User: The target is a methyl-accepting chemotaxis protein from Treponema phagedenis, possibly just one domain: MSYKLSKKSEGLLQASSIIQNIASQTNLLAMNASIEAAHAGDSGKGFAVVAGEIRKLANETTIHGMEIAKILKETSEIINALKDSGKMAEQVFGSVFNLTNRFSTGKSYYAGNTRTEQT

The starting design is a 69-residue minibinder: DSDVIDLLIDILRKLAAALRAMGDFLRQRGYDSPKGKQIKEIAEAIISALEPLIEVLEDDRDDDDDDDD

Backbone model:
Amino acid sequence: MSYKLSKKSEGLLQASSIIQNIASQTNLLAMNASIEAAHAGDSGKGFAVVAGEIRKLANETTIHGMEIAKILKETSEIINALKDSGKMAEQVFGSVFNLTNRFSTGKSYYAGNTRTEQT
Amino acid sequence: DSDVIDLLIDILRKLAAALRAMGDFLRQRGYDSPKGKQIKEIAEAIISALEPLIEVLEDDRDDDDDDDD
Repeated sequence: MSYKLSKKSEGLLQASSIIQNIASQTNLLAMNASIEAAHAGDSGKGFAVVAGEIRKLANETTIHGMEIAKILKETSEIINALKDSGKMAEQVFGSVFNLTNRFSTGKSYYAGNTRTEQT
Repeated sequence: DSDVIDLLIDILRKLAAALRAMGDFLRQRGYDSPKGKQIKEIAEAIISALEPLIEVLEDDRDDDDDDDD
């Protein structure tokens, strides 16, 4: 579950970056199209409407691309926190197991498998 | 999460359609100024980038819902 979600989040985050670049280029195109429509006068009025619509859509694309990027980044942080919590639970379970075995048999069982926290 | 992806796909499809309409408008009017041709070429390039991107987003949405449970 968490590995699959983390991998998907990274792929979508990359796609979100590409989307934002496309939206930026589209916004510039729409601005240039609006200028050209103004030069065409009455002949350019229909073109100006389409250029305005394209700019509006490019802005919406930027906003929602950034929203997706934020959501995916937060999801990745949650996945990492869940991974750390599972790792901590595993360490506690291992420690209880080793203490139980030490009490029963005397000692040799815990050596070698204990991971030392480095920080 | 999937709702935001669905909304983005819809916006990108509308953007591609609006870019096509702009190109069609330039072609029908015979608008052949250097800037008009450049606008058309850039619009077509953006459309070409949008369509595979939309497919990736649609496939990724379906893969995210890959519940084989």

How does it sit?

Reply: Two binder helices lie along a helical, largely hydrophobic target surface. The first runs from target Ile68 past Leu57 and Ile54 to Phe47; the second returns past target Leu29, Ile22 and Leu12. All structures and binding effects here are computed estimates, untested by experiment.

User: Round one combines binder mutations Leu12Gln, Phe25Ile, Leu26Ile and Ile42Thr. The old residues respectively graze target Thr61, meet Gly46 and Phe47, meet Phe47, and meet Leu29. With only these differences, would binding remain the same?

Reply: Yes, roughly, by prediction, so the start remains the incumbent, our best so far. Both new isoleucines touch target Phe47 and Thr42 keeps Leu29, so similar coverage may explain the tie.

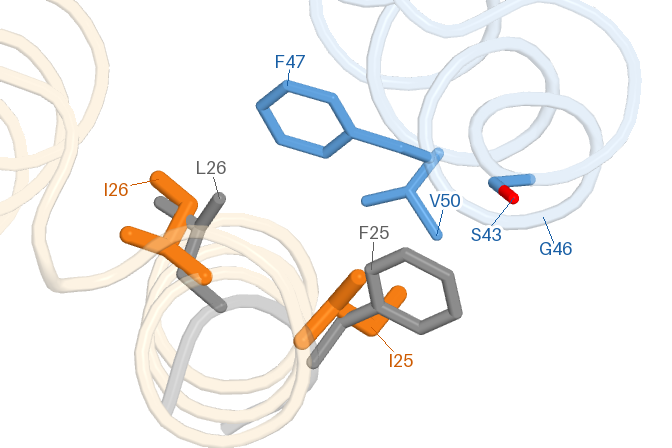
Phe25Ile and Leu26Ile near target Gly46, Phe47 and Val50, with old side chains gray, new ones orange and target residues blue. Throughout, dashed lines are the polar contacts of just the one model drawn; the text goes by what most predictions agree on, which may be fewer bonds.

User: Binder Leu7 rests on target His64, while Tyr31 and Val56 lack steady contacts. Does the Leu7Pro, Tyr31Trp, Val56Tyr variant bind more tightly?

Reply: No; predicted binding is weaker, and no reliable pose emerges. Proline disrupts helical hydrogen bonding, making it a plausible but unisolated cause.

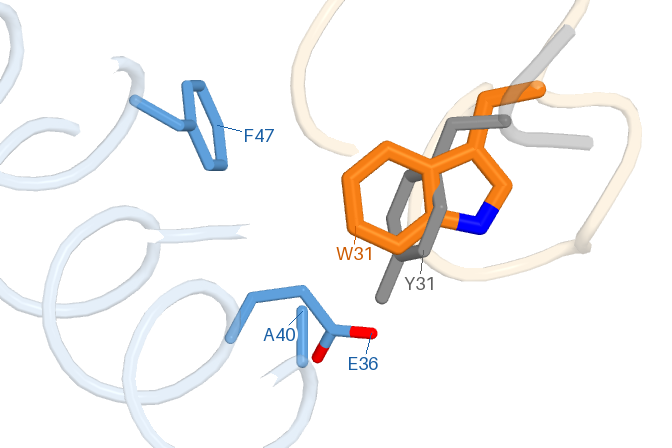
Tyr31Trp, overlaid on the incumbent's pose, near target Glu36, Ala40 and Phe47.

User: Binder Met22 contacts target Leu29, Phe47, Val50 and Ile54; Ile46 contacts Gln25 and Thr26. My colleague thinks Met22Ala with Ile46Leu binds more poorly. Is that true?

Reply: The prediction agrees with your colleague, and the placement becomes uncertain. Shortening one central side chain while reshaping another may loosen the fit.

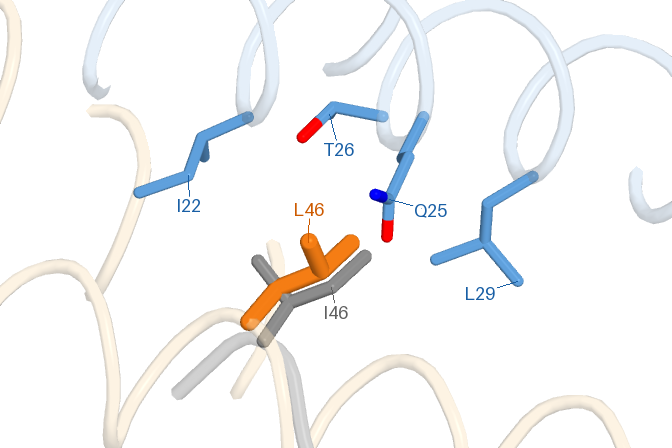
Ile46Leu near target Ile22, Gln25, Thr26 and Leu29.

User: Is Leu15Met, Tyr31Met, Leu50Phe and Leu53Tyr better, worse or the same? Binder Leu15 touches target Thr26, Ile54 and Leu57, Tyr31 nothing steadily, Leu50 touches Ile22, and Leu53 touches Ala15 and Ile19.

Reply: Worse, as modeled, without a dependable pose. Three interface leucines become longer or bulkier together, possibly crowding the helices.

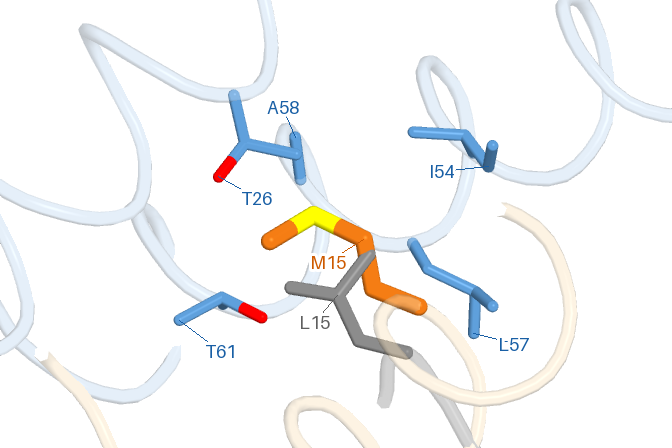
Leu15Met, overlaid on the incumbent's pose, near target Thr26, Ile54 and Leu57.

User: Binder Leu12 grazes target Thr61, Phe25 covers Gly46 and Phe47, and Arg29 hydrogen-bonds to Ser43's backbone. Which direction does binding move with Leu12Gly, Phe25Tyr and Arg29Asn?

Reply: Downward, in the prediction, and the docking is too uncertain to read contacts. Glycine may destabilize the helix, and asparagine may lack arginine's reach.

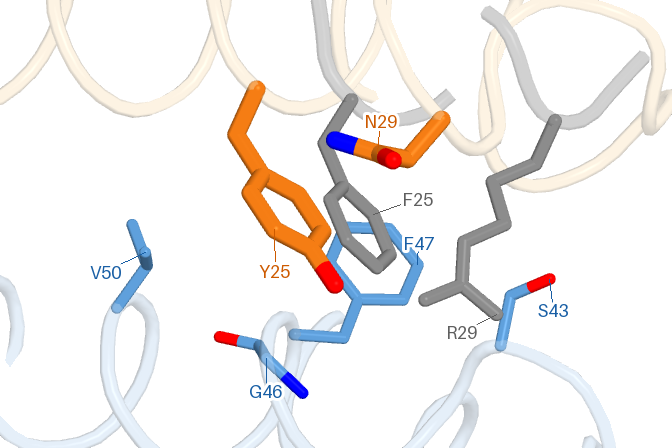
Phe25Tyr and Arg29Asn near target Ser43, Gly46 and Phe47.

User: Binder Ile42 touches target Leu29, Val56 has no steady partner, and Asp60 touches Leu12. With Ile42Thr, Val56Tyr and Asp60Val, should we expect improvement?

Reply: Yes, improvement is expected, and this becomes the incumbent. Tyr56 lies against target Gly11 and Ala15 and hydrogen-bonds to the backbone of Gly11 and Leu12. Thr42 and Val60 keep their partners, and binder Asp67 gains a salt bridge to target Lys8. Small target residues probably leave room for the ring, and valine suits leucine better than a charge does, though the credit is shared.

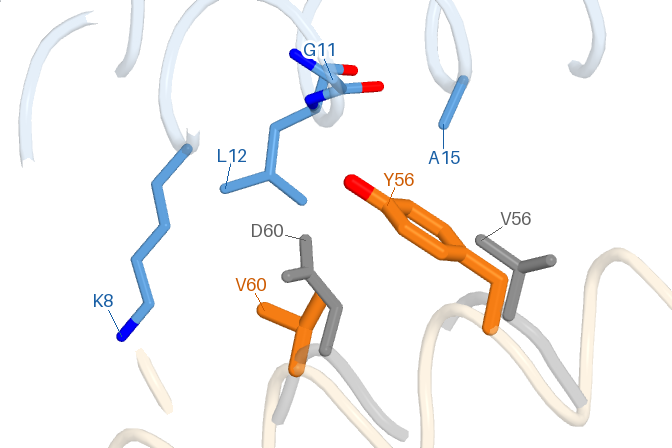
Val56Tyr and Asp60Val near target Gly11, Leu12 and Ala15.

User: Binder Asp1 only brushes target Ile71. If Asp1Met were the sole difference from the incumbent, would binding remain the same?

Reply: No, it is predicted to increase, so Met1 is carried forward. It packs against target Ile71 and Leu72. A flexible, nonpolar side chain likely covers this greasy patch better than a carboxylate.

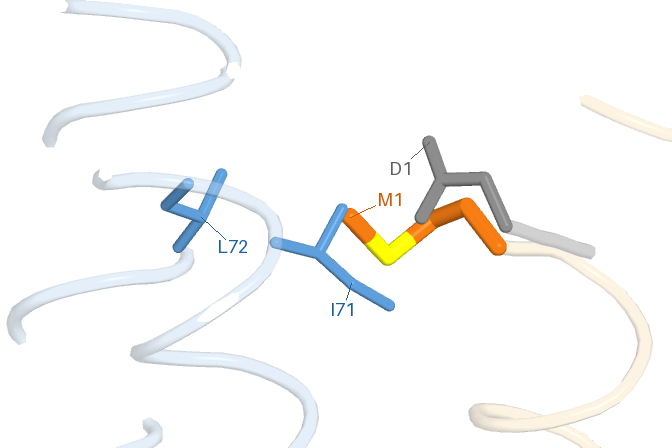
Asp1Met near target Ile71 and Leu72.

User: Binder Ala18 touches target Ile54, and Ile39 touches Leu29, Glu36 and Phe47. Does the Ala18Leu, Ile39Glu variant bind more tightly?

Reply: No; modeled binding is weaker. Leu18 adds target Glu53 and Leu57, but binder Lys14 loses Leu57. Glu39 hydrogen-bonds to target Ala33's backbone, yet leaves Phe47 and sits near the like-charged Glu36. Repulsion or crowding could be responsible.

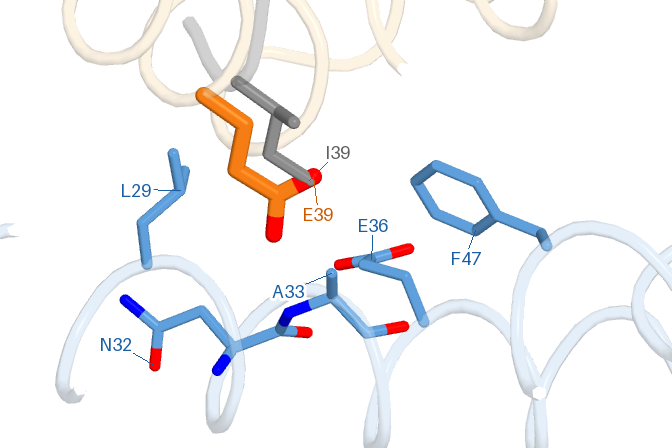
Ile39Glu near target Leu29, Ala33, Glu36 and Phe47.

User: Binder Leu7 meets target His64, and Leu8 meets Ile19 and Thr61. Is my colleague right that Leu7Gln with Leu8Ala binds more poorly?

Reply: No, predicted binding is comparable, and the incumbent stays. Gln7 keeps target His64, while Ala8 only skims His64 and Ile68. Binder Val4 gains target Ile71, perhaps offsetting the lost packing.

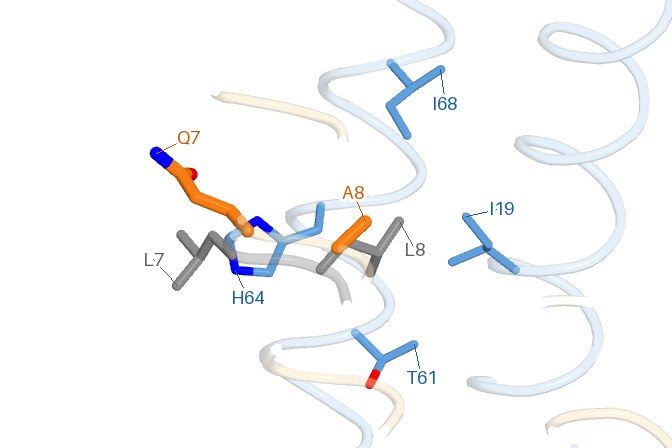
Leu7Gln and Leu8Ala near target Ile19, Thr61, His64 and Ile68.

User: What about Leu7Met with Ile11Gln: better, worse or the same? Binder Leu7 touches target His64, and Ile11 touches Glu60, Thr61 and His64.

Reply: About the same, by prediction, so neither is kept. Both retain their partners, and Gln11 adds hydrogen bonds to target Glu60 and Leu57's backbone. These may merely repay the cost of taking an amide out of water.

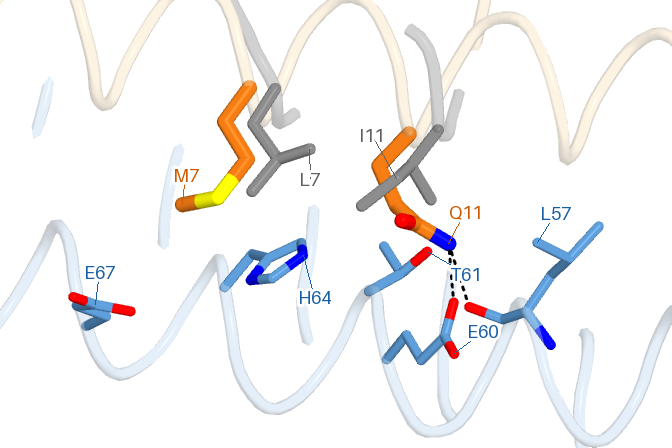
Ile11Gln and Leu7Met near target Leu57, Glu60, Thr61 and His64.

User: In the incumbent, Ile5 grazes target Ile68, Ala21 has no steady contact, Arg29 hydrogen-bonds to Ser43's backbone, and Tyr31 now hydrogen-bonds to Glu36. Where does binding move with Ile5Leu, Ala21Ile, Arg29Lys and Tyr31Trp?

Reply: Upward, as computed, and all four are kept. Trp31 spreads over target Glu36, Ala40, Gly44 and Phe47, and Ile21 reaches Val50, while Leu5 and Lys29 make only glancing contact. Added nonpolar coverage probably outweighs the lost hydrogen bonds. Trp31 and Tyr56 now both belong to the incumbent, which strengthens the suspicion of proline in round two.

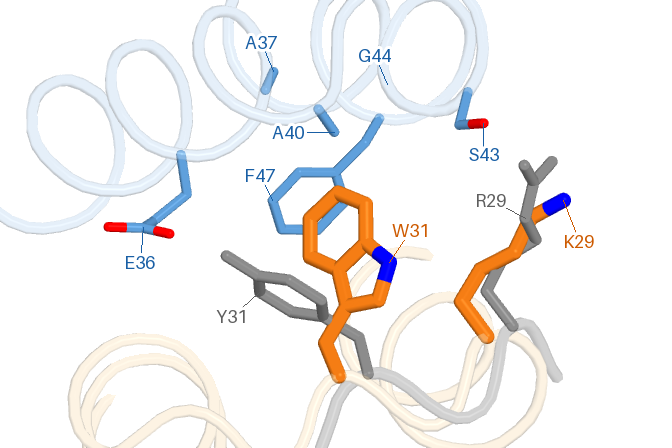
Tyr31Trp and Arg29Lys near target Glu36, Ala40, Ser43, Gly44 and Phe47.

User: Binder Met1 covers target Ile71 and Leu72, Leu15 meets Thr26, Ile54 and Leu57, and Asp63 salt-bridges to Lys8. Should we expect improvement from Met1Ile, Leu15Met and Asp63Glu?

Reply: No, expect a large decline. Ile1 loses target Ile71, Met15 trades Ile54 for Ala58, and Glu63 no longer forms the salt bridge. These similar-looking swaps apparently disturb the fit at three separate places, and their shares are unknown.

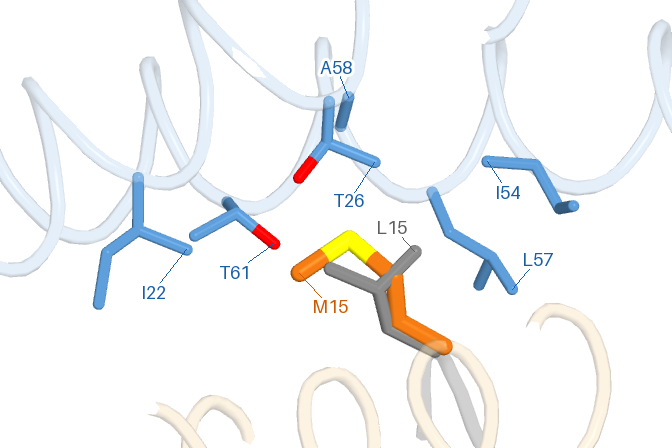
Leu15Met near target Thr26, Ile54, Leu57 and Ala58.

User: Binder Val4 touches target Glu67 and Ile68, Ala18 touches Ile54, Lys35 touches Glu36, and Ile46 touches Gln25, Thr26 and Leu29. Would Val4Trp, Ala18Leu, Lys35Arg and Ile46Thr leave binding the same?

Reply: No, it is predicted to decrease. Arg35 gains a salt bridge to target Glu36 and Leu18 again spreads out, but Thr46 makes only slight contact. Trp4 keeps just target Ile68, and binder Met1 loses Ile71 and Leu72, perhaps displaced by the ring. The lost packing seems to outweigh the gains.

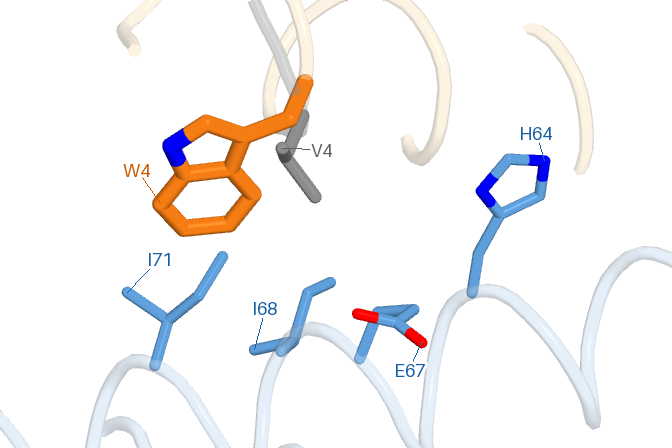
Val4Trp near target Glu67, Ile68 and Ile71.

User: Binder Met1 lies on target Ile71 and Leu72, and Leu7 on His64. Does the Met1Pro, Leu7Phe variant bind more tightly?

Reply: No; predicted binding is weaker. Phe7 keeps target His64, but Pro1 reaches only Ile71. Methionine's length may matter, although phenylalanine could contribute to the drop.

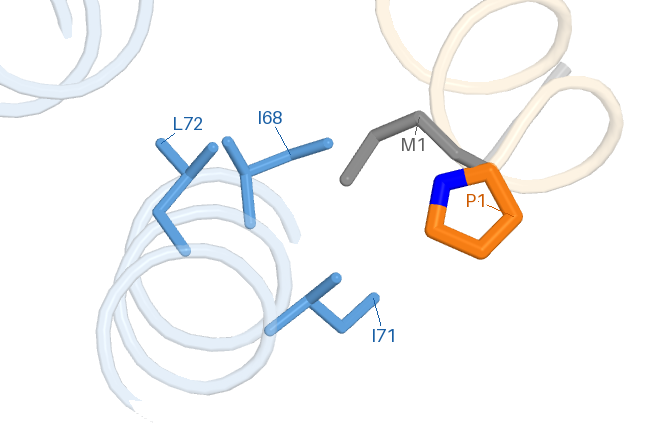
Met1Pro near target Ile68, Ile71 and Leu72.

User: Binder Met22 now touches target Ala33, Phe47 and Ile54, Lys35 touches Glu36, Leu53 touches Ala15 and Ile19, and Asp64 salt-bridges to Lys8. My colleague thinks Met22Ala, Lys35Asp, Leu53Ile and Asp64Leu bind more poorly. Your opinion?

Reply: Modeled binding is comparable, so the incumbent stays. Ala22 keeps only target Phe47, Asp35 sits near the like-charged Glu36, Ile53 meets Ile18 and Ile19, and Leu64 gives up the bridge and touches Lys4. Binder Met1 gains contacts, but the tie is not well explained. Round three's decline may therefore reflect Ile46Leu or that earlier design's sparser interface.

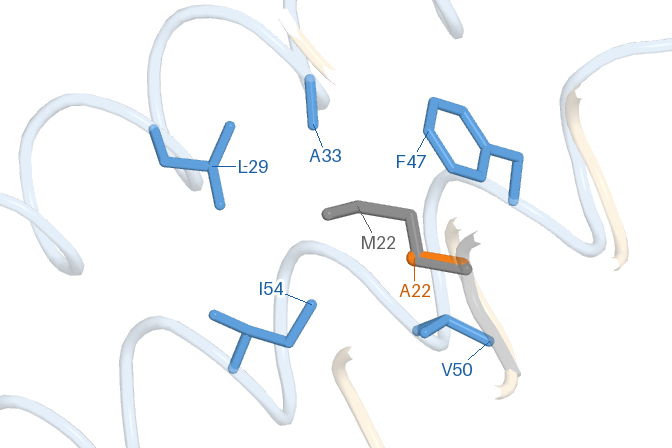
Met22Ala near target Ala33, Phe47 and Ile54.

User: Binder Ile11 touches target Glu60, Thr61 and His64, and Gly36 has no steady contact. Is Ile11Val with Gly36Ser better, worse or the same?

Reply: Better, by prediction, making it the incumbent. Val11 keeps those partners and adds target Leu57, while binder Ser36 hydrogen-bonds to target Glu36. Valine may fit more snugly, and serine may also steady the helix; neither is tested alone.

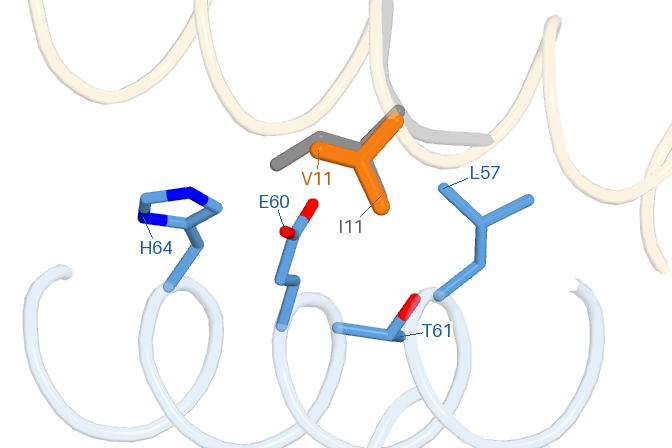
Ile11Val near target Leu57, Glu60, Thr61 and His64.

User: Which design is best overall?

Reply: That one, with a confidently modeled interface and far better predicted binding than the start. It carries Asp1Met, Ile5Leu, Ile11Val, Ala21Ile, Arg29Lys, Tyr31Trp, Gly36Ser, Ile42Thr, Val56Tyr and Asp60Val.

Its sequence is: MSDVLDLLIDVLRKLAAALRIMGDFLRQKGWDSPKSKQIKETAEAIISALEPLIEYLEDVRDDDDDDDD

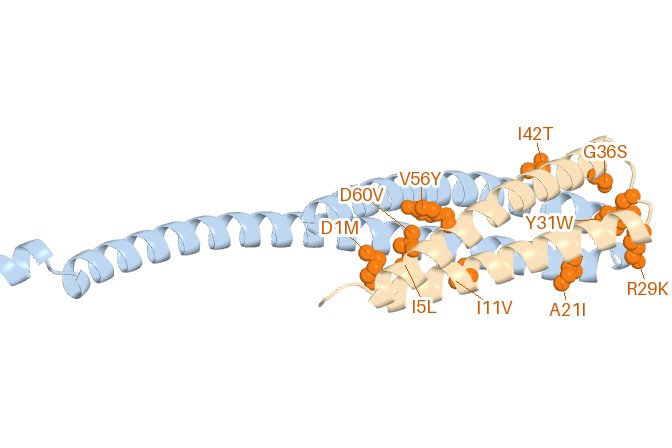
The final complex, with the target pale blue, the binder pale orange and side chains changed from the start as orange spheres.

User: So what does this target want from a binder?

Reply: The predictions favor a close-fitting aliphatic center: binder Val11, Leu15 and Ala18 along target His64, Leu57 and Ile54, with Ile39, Ile46, Leu50 and Leu53 along target Leu29, Thr26, Ile22 and Ile19.

They also favor extending coverage outward. The clearest case is binder Met1 on target Ile71 and Leu72, the only mutation tested alone. Improved combinations place the aromatic Trp31 and Tyr56 over the target's glycine and alanine patches, Ile21 on target Val50, and Val60 on target Leu12. Small hydrogen-bond donors, binder Ser33 and Ser36, suit target Glu36, and an acidic tail suits target Lys8.

Binder positions 7, 8 and 22 tolerate some substitution. What to avoid is less certain, since those mutations come in groups, but the predictions disfavor variants with proline or glycine inside the first helix, extra bulk at binder positions 4, 18, 50 or 53, glutamate at 39, or replacements for Met1, Leu15 or Ile46.